# Reshaping a minibinder against cellulose synthase

Our starting design was a 76-residue minibinder that laid two helices against a helical surface of cellulose synthase.

The target sequence, possibly a single domain of the protein: MSDLDAARRRSLAYFDSTHCASQWNDVLRFLLEELYVSGGEQDAGAFLRHIGARMASELTLPDQQTLEGLERTLNELWRARDWGWVSLTAGETRLTIEHGAYPVAGHSEAERARGARAASALLAGAYGVWLERQGGDSTVPLRVVTAEAGKPLEFVYAREEVAGH

The starting binder: MRELDLDDPEDRERFLERQLRFEFSILSRILDRMEEIERNGGGTPEGRRALREYAELFDALFDLFESFFESFLPRR

The predicted pose of the binder on its target:
């Protein structure tokens, strides 16, 4: 980490020592509680996937020739937004996406678990769009494998045995 | 919720009504929260900032909810 980045973060922390960042955390916590508790797990997840898909549709990535190039481009995007890191691992029949250090609003165990599920839904929508646009097959499902607070999110993009289209 | 067949007109109407109720309930809760903040310190710097943040959220959600609802409509 450069000295400039450290000084920038310290300056931001000084200005955010008011309640501004805490108030945004409160707003996001309120929204997620209403979505999941009042709206239900299925509807909340579907809406968040829709948001992620829209976000990815607006954040166009350059065409990448390699998986390593795509991983680098995605990490540049996430670093700029302070949304953590991503790792792409290609297997013979699958692509595994691991996303760590994503933001999680909330303090209690229940709130943090909800935050992880919310992030997984949003990112599933986003990664689905980005993979399709990089030449992926829209009929190949992107599945959330792990969505637990305190752990990296894990997604699998795999041709189903029947998805030999 | 029971799985609905969106090709069945009655199920489609029930699903769309449920989606509108979901969306309006969320937007209504945000407005209620903003009213509460206004009553309990809307004149303070912290309260004004919170009100602006919730208003920005409301505007963004209104657009996103419209887009989400339209995703369930038949192709034009």
């Amino acid at each position: 980490m450069s000295d400039l980045d450290a000084a920038r973060r310290r300056s931001l922390a000084y200005f955010d020592s008011t309640h501004c960042a805490s108030q945004w955390n409160d707003v996001l916590r309120f929204l997620l509680e209403e979505l999941y508790v009042s709206g239900g797990e299925q509807d909340a997840g579907a809406f968040l996937r829709h948001i992620g898909a829209r976000m990815a549709s607006e954040l166009t990535l350059p065409d990448q020739q390699t998986l390593e190039g795509l991983e680098r481009t995605l990490n540049e995007l996430w670093r700029a937004r302070d949304w953590g890191w991503v790792s792409l691992t290609a297997g013979e029949t699958r692509l595994t996406i691991e996303h760590g250090a994503y933001p999680v609003a909330g303090h209690s165990e229940a709130e943090r678990a909800r935050g992880a599920r919310a992030a997984s839904a949003l990112l599933a929508g986003a990664y689905g769009v980005w993979l399709e646009r990089q030449g992926g097959d829209s009929t190949v499902p992107l599945r959330v494998v792990t969505a637990e607070a305190g752990k990296p999110l894990e997604f699998v993009y795999a041709r189903e045995e029947v998805a030999g289209h | 919720m029971r799985e609905l067949d969106l090709d069945d007109p009655e199920d489609r109407e029930r699903f769309l009504e449920r989606q509108l109720r979901f969306e309006f309930s969320i937007l209504s809760r945000i407005l209620d929260r903003m009213e509460e903040i206004e009553r309990n310190g809307g004149g303070t710097p912290e309260g004004r900032r919170a009100l602006r943040e919730y208003a920005e959220l409301f505007d963004a959600l209104f657009d996103l909810f419209e887009s989400f609802f339209e995703s369930f409509l038949p192709r034009r």

The binder's first helix lay along the target's Phe30, Glu34, Leu35 and Asp43. Its second ran from the target's Gln23 and Trp24, across Leu31 and Phe47, to His50 and Arg54. Every structure and outcome here was computed from models of the interface, not measured. Each trial changed the binder and was compared with the baseline, the best design so far.

## Trial 1: Phe22His and Ile26Asn

The binder's Phe22 rested on the target's Leu35, Gly39 and Asp43, and its Ile26 on Glu34 and Leu35. Predicted binding was greatly reduced, with no reliable placement on the target. Both replacements were more polar, which probably suited the target's greasy Leu35 poorly.

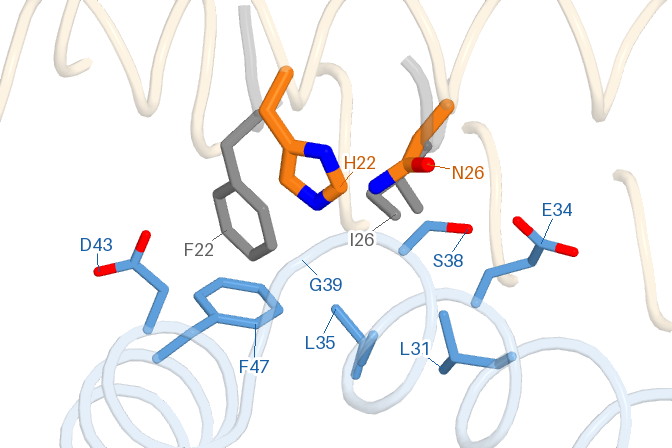
Phe22His and Ile26Asn laid onto the baseline pose near the target's Leu35, with old side chains gray, new ones orange and target residues blue. Dashes in these pictures mark polar contacts in a single prediction; a bond that most other predictions lack is treated as absent in the text.

## Trial 2: Glu53Ile and Tyr54Val

The binder's Glu53 touched the target's Gln23 and hydrogen-bonded to Trp24, while its Tyr54 covered Val27 and Phe30. Predicted affinity fell sharply, and no trustworthy pose emerged. Valine may have been too short to replace the ring, and both new residues were beta-branched, a shape helices tend to disfavor.

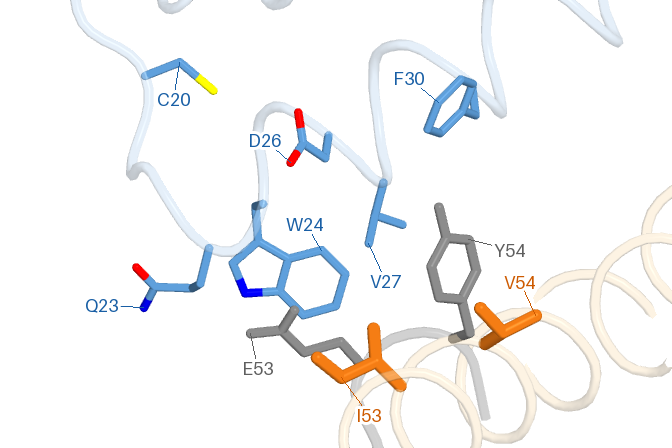
Glu53Ile and Tyr54Val beside the target's Gln23, Trp24, Val27 and Phe30.

## Trial 3: Arg29Glu and Phe65Gln

The binder's Arg29 formed a salt bridge with the target's Glu34, and its Phe65 leaned on Phe47. This variant was predicted to bind far worse, and its position was uncertain. Facing an acid with an acid and removing an aromatic partner were both plausible causes.

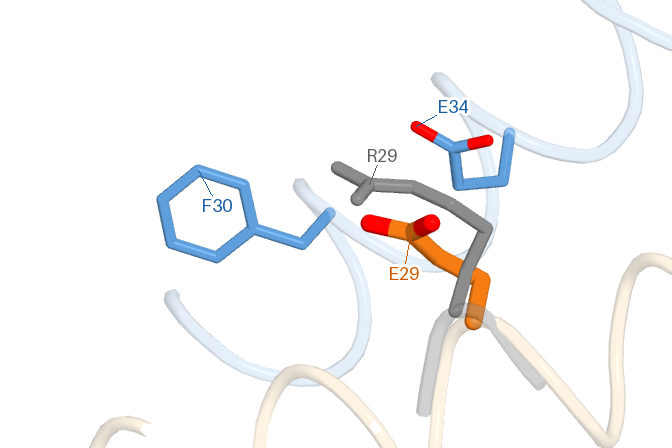
Arg29Glu near the target's Phe30 and Glu34.

## Trial 4: Ile30Asp and Glu53Arg

The binder's Ile30 only grazed the target's Phe30; its Glu53 lay against Gln23 and Trp24. The pair was predicted to impair binding severely, leaving no dependable pose. Aspartate may have brought charge too near a nonpolar surface, or arginine may have crowded the target's Trp24.

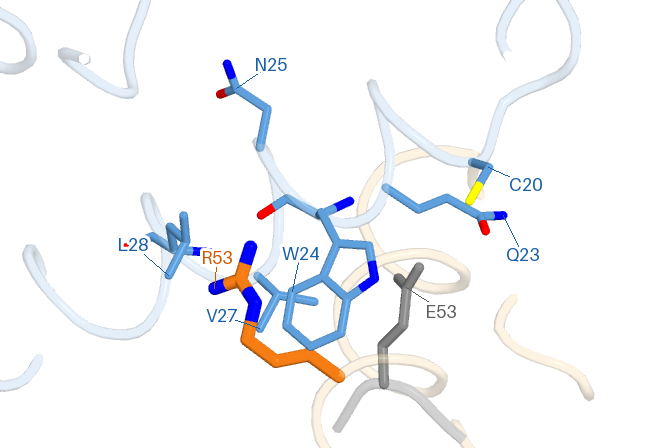
Glu53Arg laid onto the baseline pose near the target's Gln23, Trp24 and Val27.

## Trial 5: Arg33Ile and Phe65Ile

The binder's Arg33 lay on the target's Phe30, and its Phe65 on Phe47. Predicted affinity decreased steeply, and the model could not settle on a placement. Isoleucine has neither arginine's reach nor a flat ring, so being hydrophobic may not have been enough.

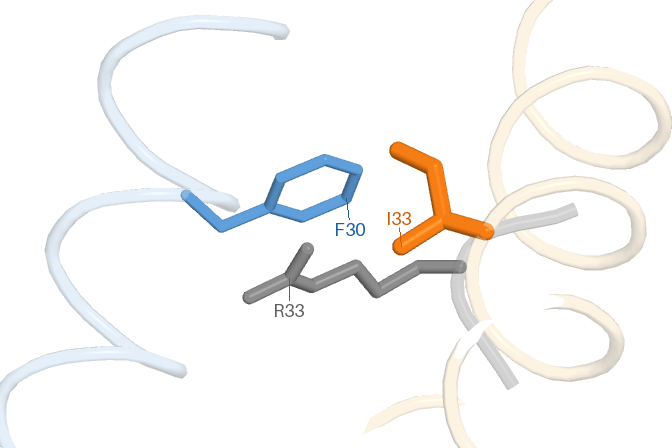
Arg33Ile laid onto the baseline pose beside the target's Phe30.

## Trial 6: Ser67Asp and Phe68Tyr

The binder's Ser67 hydrogen-bonded to the target's His50 and touched Arg54. Its Phe68 contacted Ala46, Phe47 and His50, with a backbone hydrogen bond to that histidine. Predicted binding was improved, and both mutations entered the baseline.

The new Asp67 kept the bond to the target's His50 and added salt bridges to Arg8 and Arg54. Tyr68 stayed on the target's Phe47 and His50 but lost Ala46 and the backbone bond, and the binder's Leu64 let go of Arg54. Matching an acid to a basic patch was a likely benefit, though neither mutation was tested alone.

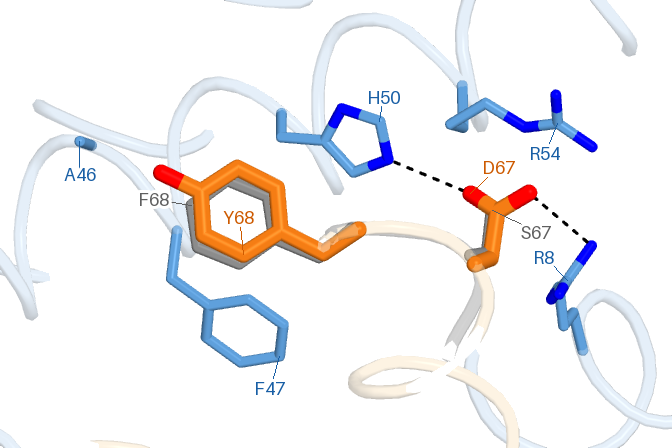
Ser67Asp and Phe68Tyr, with the old binder laid onto the new pose, near the target's Arg8, Phe47, His50 and Arg54.

## Trial 7: Glu56Trp and Tyr68Met

The binder's Glu56 hydrogen-bonded to the target's Tyr14, and its Tyr68 sat against Phe47 and His50. Predicted affinity fell a long way, with no credible pose. Methionine may have been a poor substitute for a ring against aromatic neighbors, or tryptophan too bulky at 56.

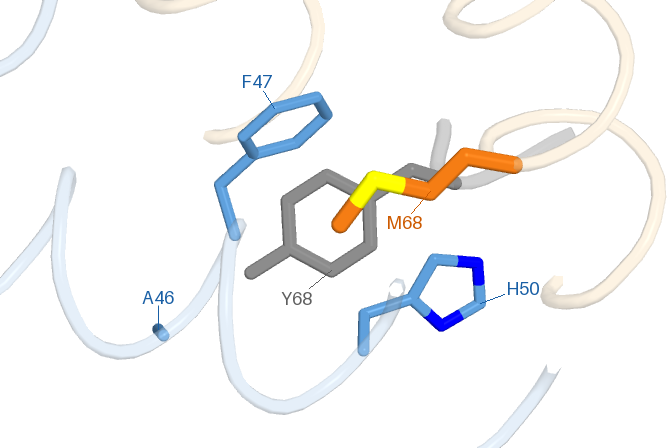
Tyr68Met beside the target's Ala46, Phe47 and His50.

## Trial 8: Gln19Ala and Phe22Tyr

The binder's Gln19 brushed the target's Asp43, while its Phe22 now met Leu35, Gly39, Asp43 and Phe47. The result was predicted to bind much worse and could not be placed reliably. Perhaps the close approach to the target's Gly39 left no room for a hydroxyl, although losing the glutamine could also have mattered.

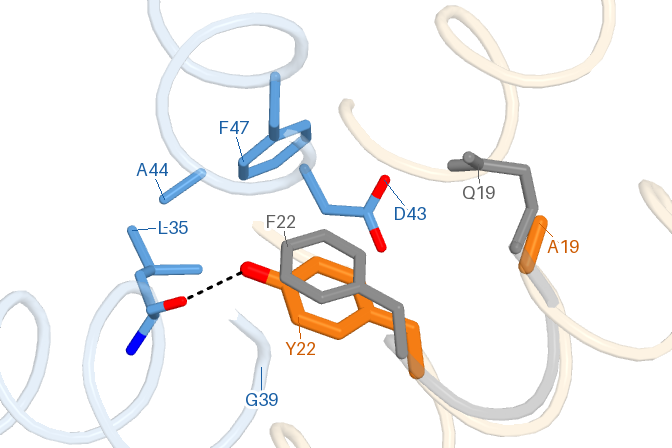
Gln19Ala and Phe22Tyr near the target's Leu35, Gly39, Asp43 and Phe47.

## Trial 9: Ile30Lys and Leu61Val

The binder's Ile30 skimmed the target's Phe30, and its Leu61 touched Phe47. Predicted binding was heavily reduced, leaving the pose unresolved. Like aspartate before it, lysine put a charge at a position that may prefer nonpolar groups, and valine may have fallen short of the target's Phe47.

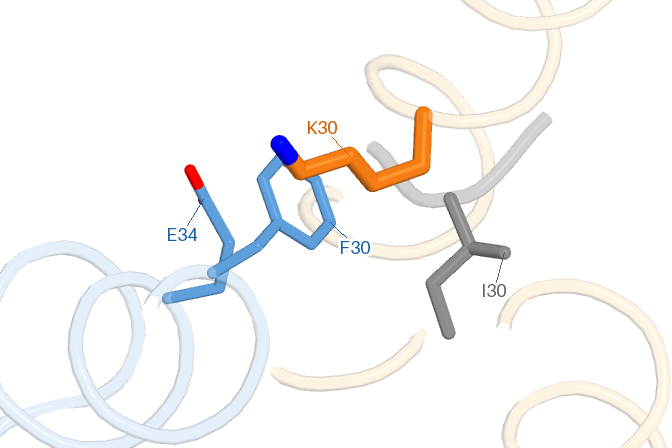
Ile30Lys laid onto the baseline pose near the target's Phe30 and Glu34.

## Trial 10: Phe22Tyr and Leu61Tyr

The binder's Phe22 sat by the target's Leu35 and Gly39, and both it and Leu61 reached Phe47. Predicted affinity decreased markedly, with no convincing placement. A second loss involving tyrosine at 22 strengthened the suspicion of crowding, but the larger residue at 61 could equally have interfered.

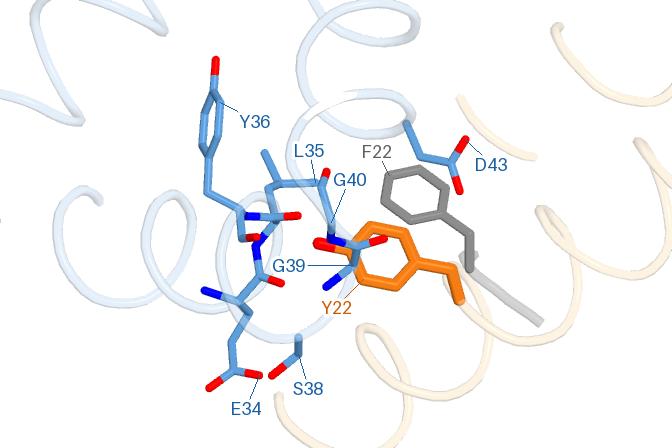
Phe22Tyr laid onto the baseline pose near the target's Leu35, Ser38, Gly39 and Asp43.

## Trial 11: Ile30Phe and Glu56Asp

The binder's Ile30 had only a glancing contact with the target's Phe30, and its Glu56 bonded to Tyr14. Predicted binding was essentially unchanged, so the baseline stood. The new phenylalanine settled against the target's Phe30 and Leu31, while the shorter Asp56 lost Tyr14 and just brushed Trp24. The gain and loss may have cancelled, or neither mattered much.

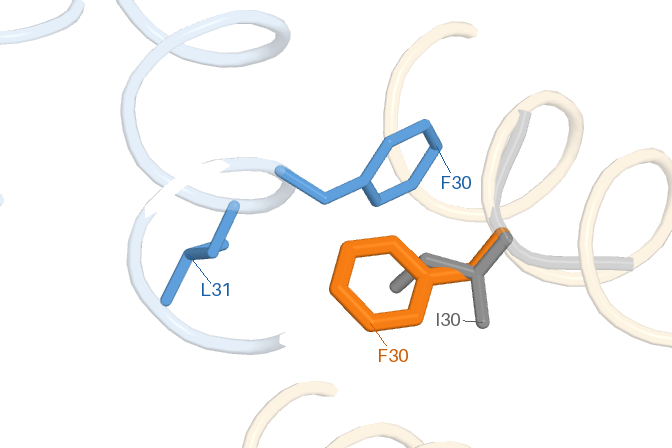
Ile30Phe beside the target's Phe30 and Leu31.

## Trial 12: Arg29Glu and Asp67Phe

The binder's Arg29 paired with the target's Glu34; its Asp67 paired with Arg8 and Arg54 and bonded to His50. Together the mutations were predicted to impair binding badly, and no firm pose remained. Removing complementary charges from both helices was the likely reason.

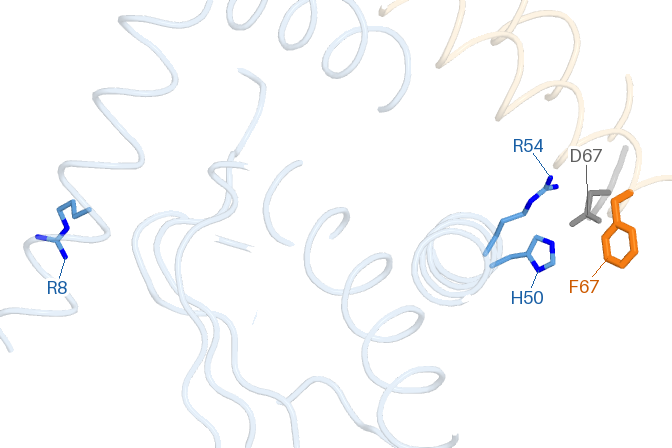
Asp67Phe near the target's Arg8, His50 and Arg54.

## Trial 13: Arg29Ile and Tyr68Asp

The binder's Arg29 held the target's Glu34, and its Tyr68 covered Phe47 and His50. Predicted affinity fell drastically, with the binder's position in doubt. Isoleucine could not make the salt bridge and aspartate offered little packing surface, so either might have been responsible.

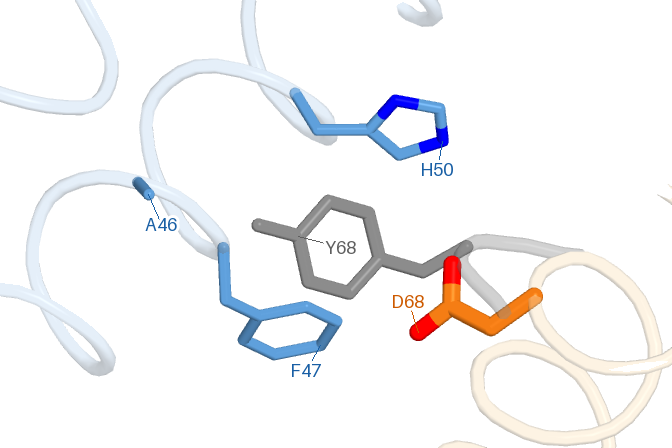
Tyr68Asp laid onto the baseline pose near the target's Ala46, Phe47 and His50.

## Trial 14: Phe22Met and Ala50Tyr

The binder's Phe22 contacted the target's Leu35, Gly39, Asp43 and Phe47, whereas its Ala50 had no consistent partner. Predicted affinity rose, and both mutations were carried forward.

Met22 gave up the target's Phe47 but added Ser38. Tyr50 spread across the target's Gln23, Asp26 and Val27, hydrogen-bonding to Asp26, and the binder's Gln19 gained a hydrogen bond to Asp43. Flexible, nonpolar methionine probably fitted where histidine and tyrosine may not have, while Tyr50 reached unused surface. Their separate shares remained unknown.

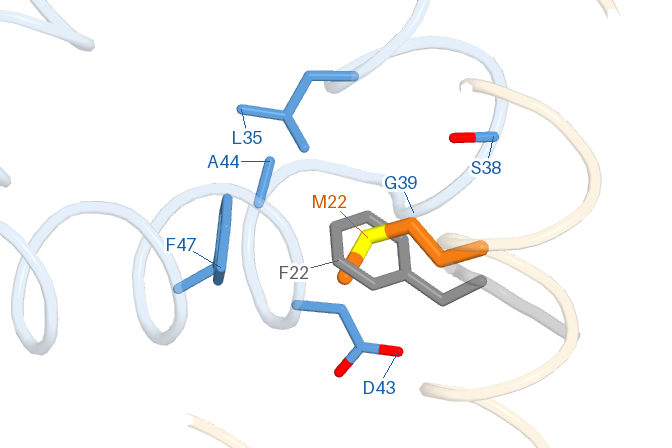
Phe22Met beside the target's Leu35, Ser38, Gly39 and Asp43.

## Trial 15: Leu61Trp and Asp67Leu

The binder's Leu61 now touched the target's Leu31 and Phe47. Its Asp67 touched Leu4, bonded to His50 and formed a salt bridge with Arg54. Predicted binding was strongly reduced, without a reliable pose. Tryptophan may have overfilled a leucine-sized space, while leucine at 67 could not keep the polar interactions.

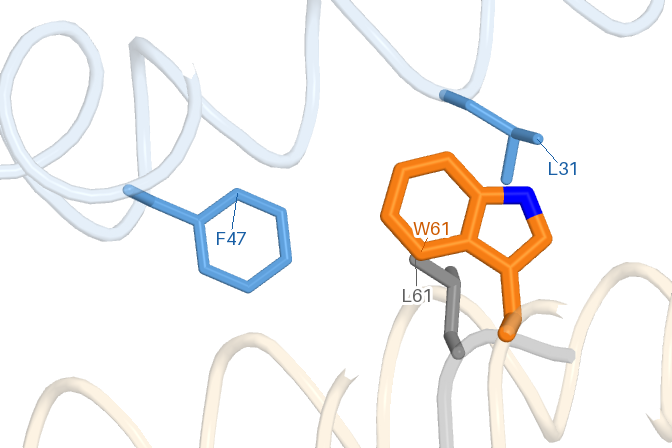
Leu61Trp near the target's Leu31 and Phe47.

## Trial 16: Gln19Glu and Arg29Leu

The binder's Gln19 hydrogen-bonded to the target's Asp43, and its Arg29 lay on Phe30 while pairing with Glu34. This design was predicted to bind far worse, and its placement was unclear. Adding an acid and removing a base probably both clashed with the needs of this acidic stretch of the target.

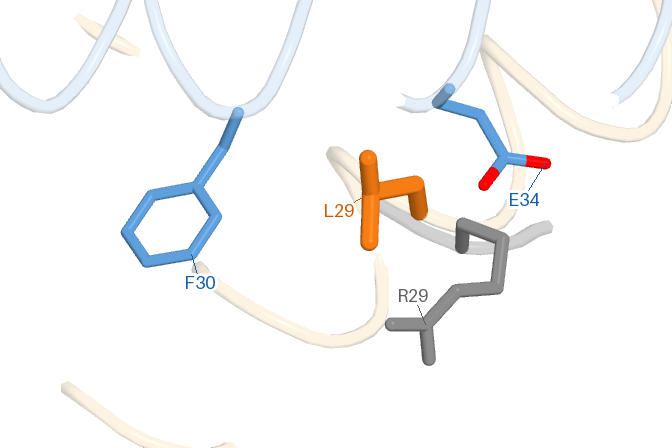
Arg29Leu beside the target's Phe30 and Glu34.

## Trial 17: Glu53Leu and Leu57Ala

The binder's Glu53 rested on the target's Gln23 and Trp24, no longer with a hydrogen bond, and its Leu57 met Leu31. Predicted affinity increased, making this the new baseline.

Leu53 kept those neighbors and added the target's Val27, while Ala57 still touched Leu31. The binder's Ile30 gained contact with Leu31 as its Leu61 lost it. Leucine plausibly suited this largely nonpolar spot, perhaps with room freed by alanine. Isoleucine at 53 had accompanied a large predicted loss, but it differed in shape and came with Tyr54Val.

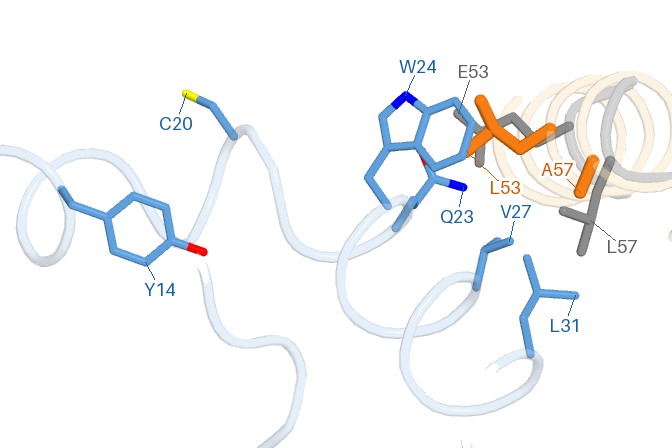
Glu53Leu and Leu57Ala near the target's Gln23, Trp24, Val27 and Leu31.

## The resulting design

The best design carried Phe22Met, Ala50Tyr, Glu53Leu, Leu57Ala, Ser67Asp and Phe68Tyr. It was predicted to bind far better than the start, with a confidently modelled interface.

Its sequence: MRELDLDDPEDRERFLERQLRMEFSILSRILDRMEEIERNGGGTPEGRRYLRLYAEAFDALFDLFEDYFESFLPRR

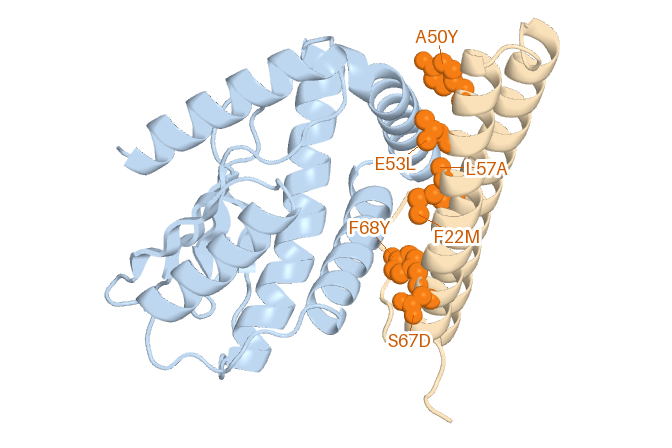
The final complex, with the target pale blue, the binder pale orange and side chains that differ from the start as orange spheres.

## What this target wanted

Because mutations came in pairs, the preferences at single positions remained inferences. The predictions favored a fitted nonpolar center: the binder's Met22 and Ile26 on the target's Leu35, Leu53 and Tyr54 on Val27, a small Ala57 on Leu31, and Leu61, Leu64, Phe65 and Tyr68 around Phe47.

Around that center, they favored matched polar partners: the binder's Arg29 for the target's Glu34, Arg18 and Gln19 for Asp43, Tyr50 for Asp26, and Asp67 for His50 and Arg54.

They disfavored designs that put polar rings at binder position 22, charged the residue at 30, resized Leu61, removed the rings at 54, 65 or 68, or gave up Arg29 or Asp67. Extra hydrophobicity appeared useful only where it fitted and left those charge pairs intact.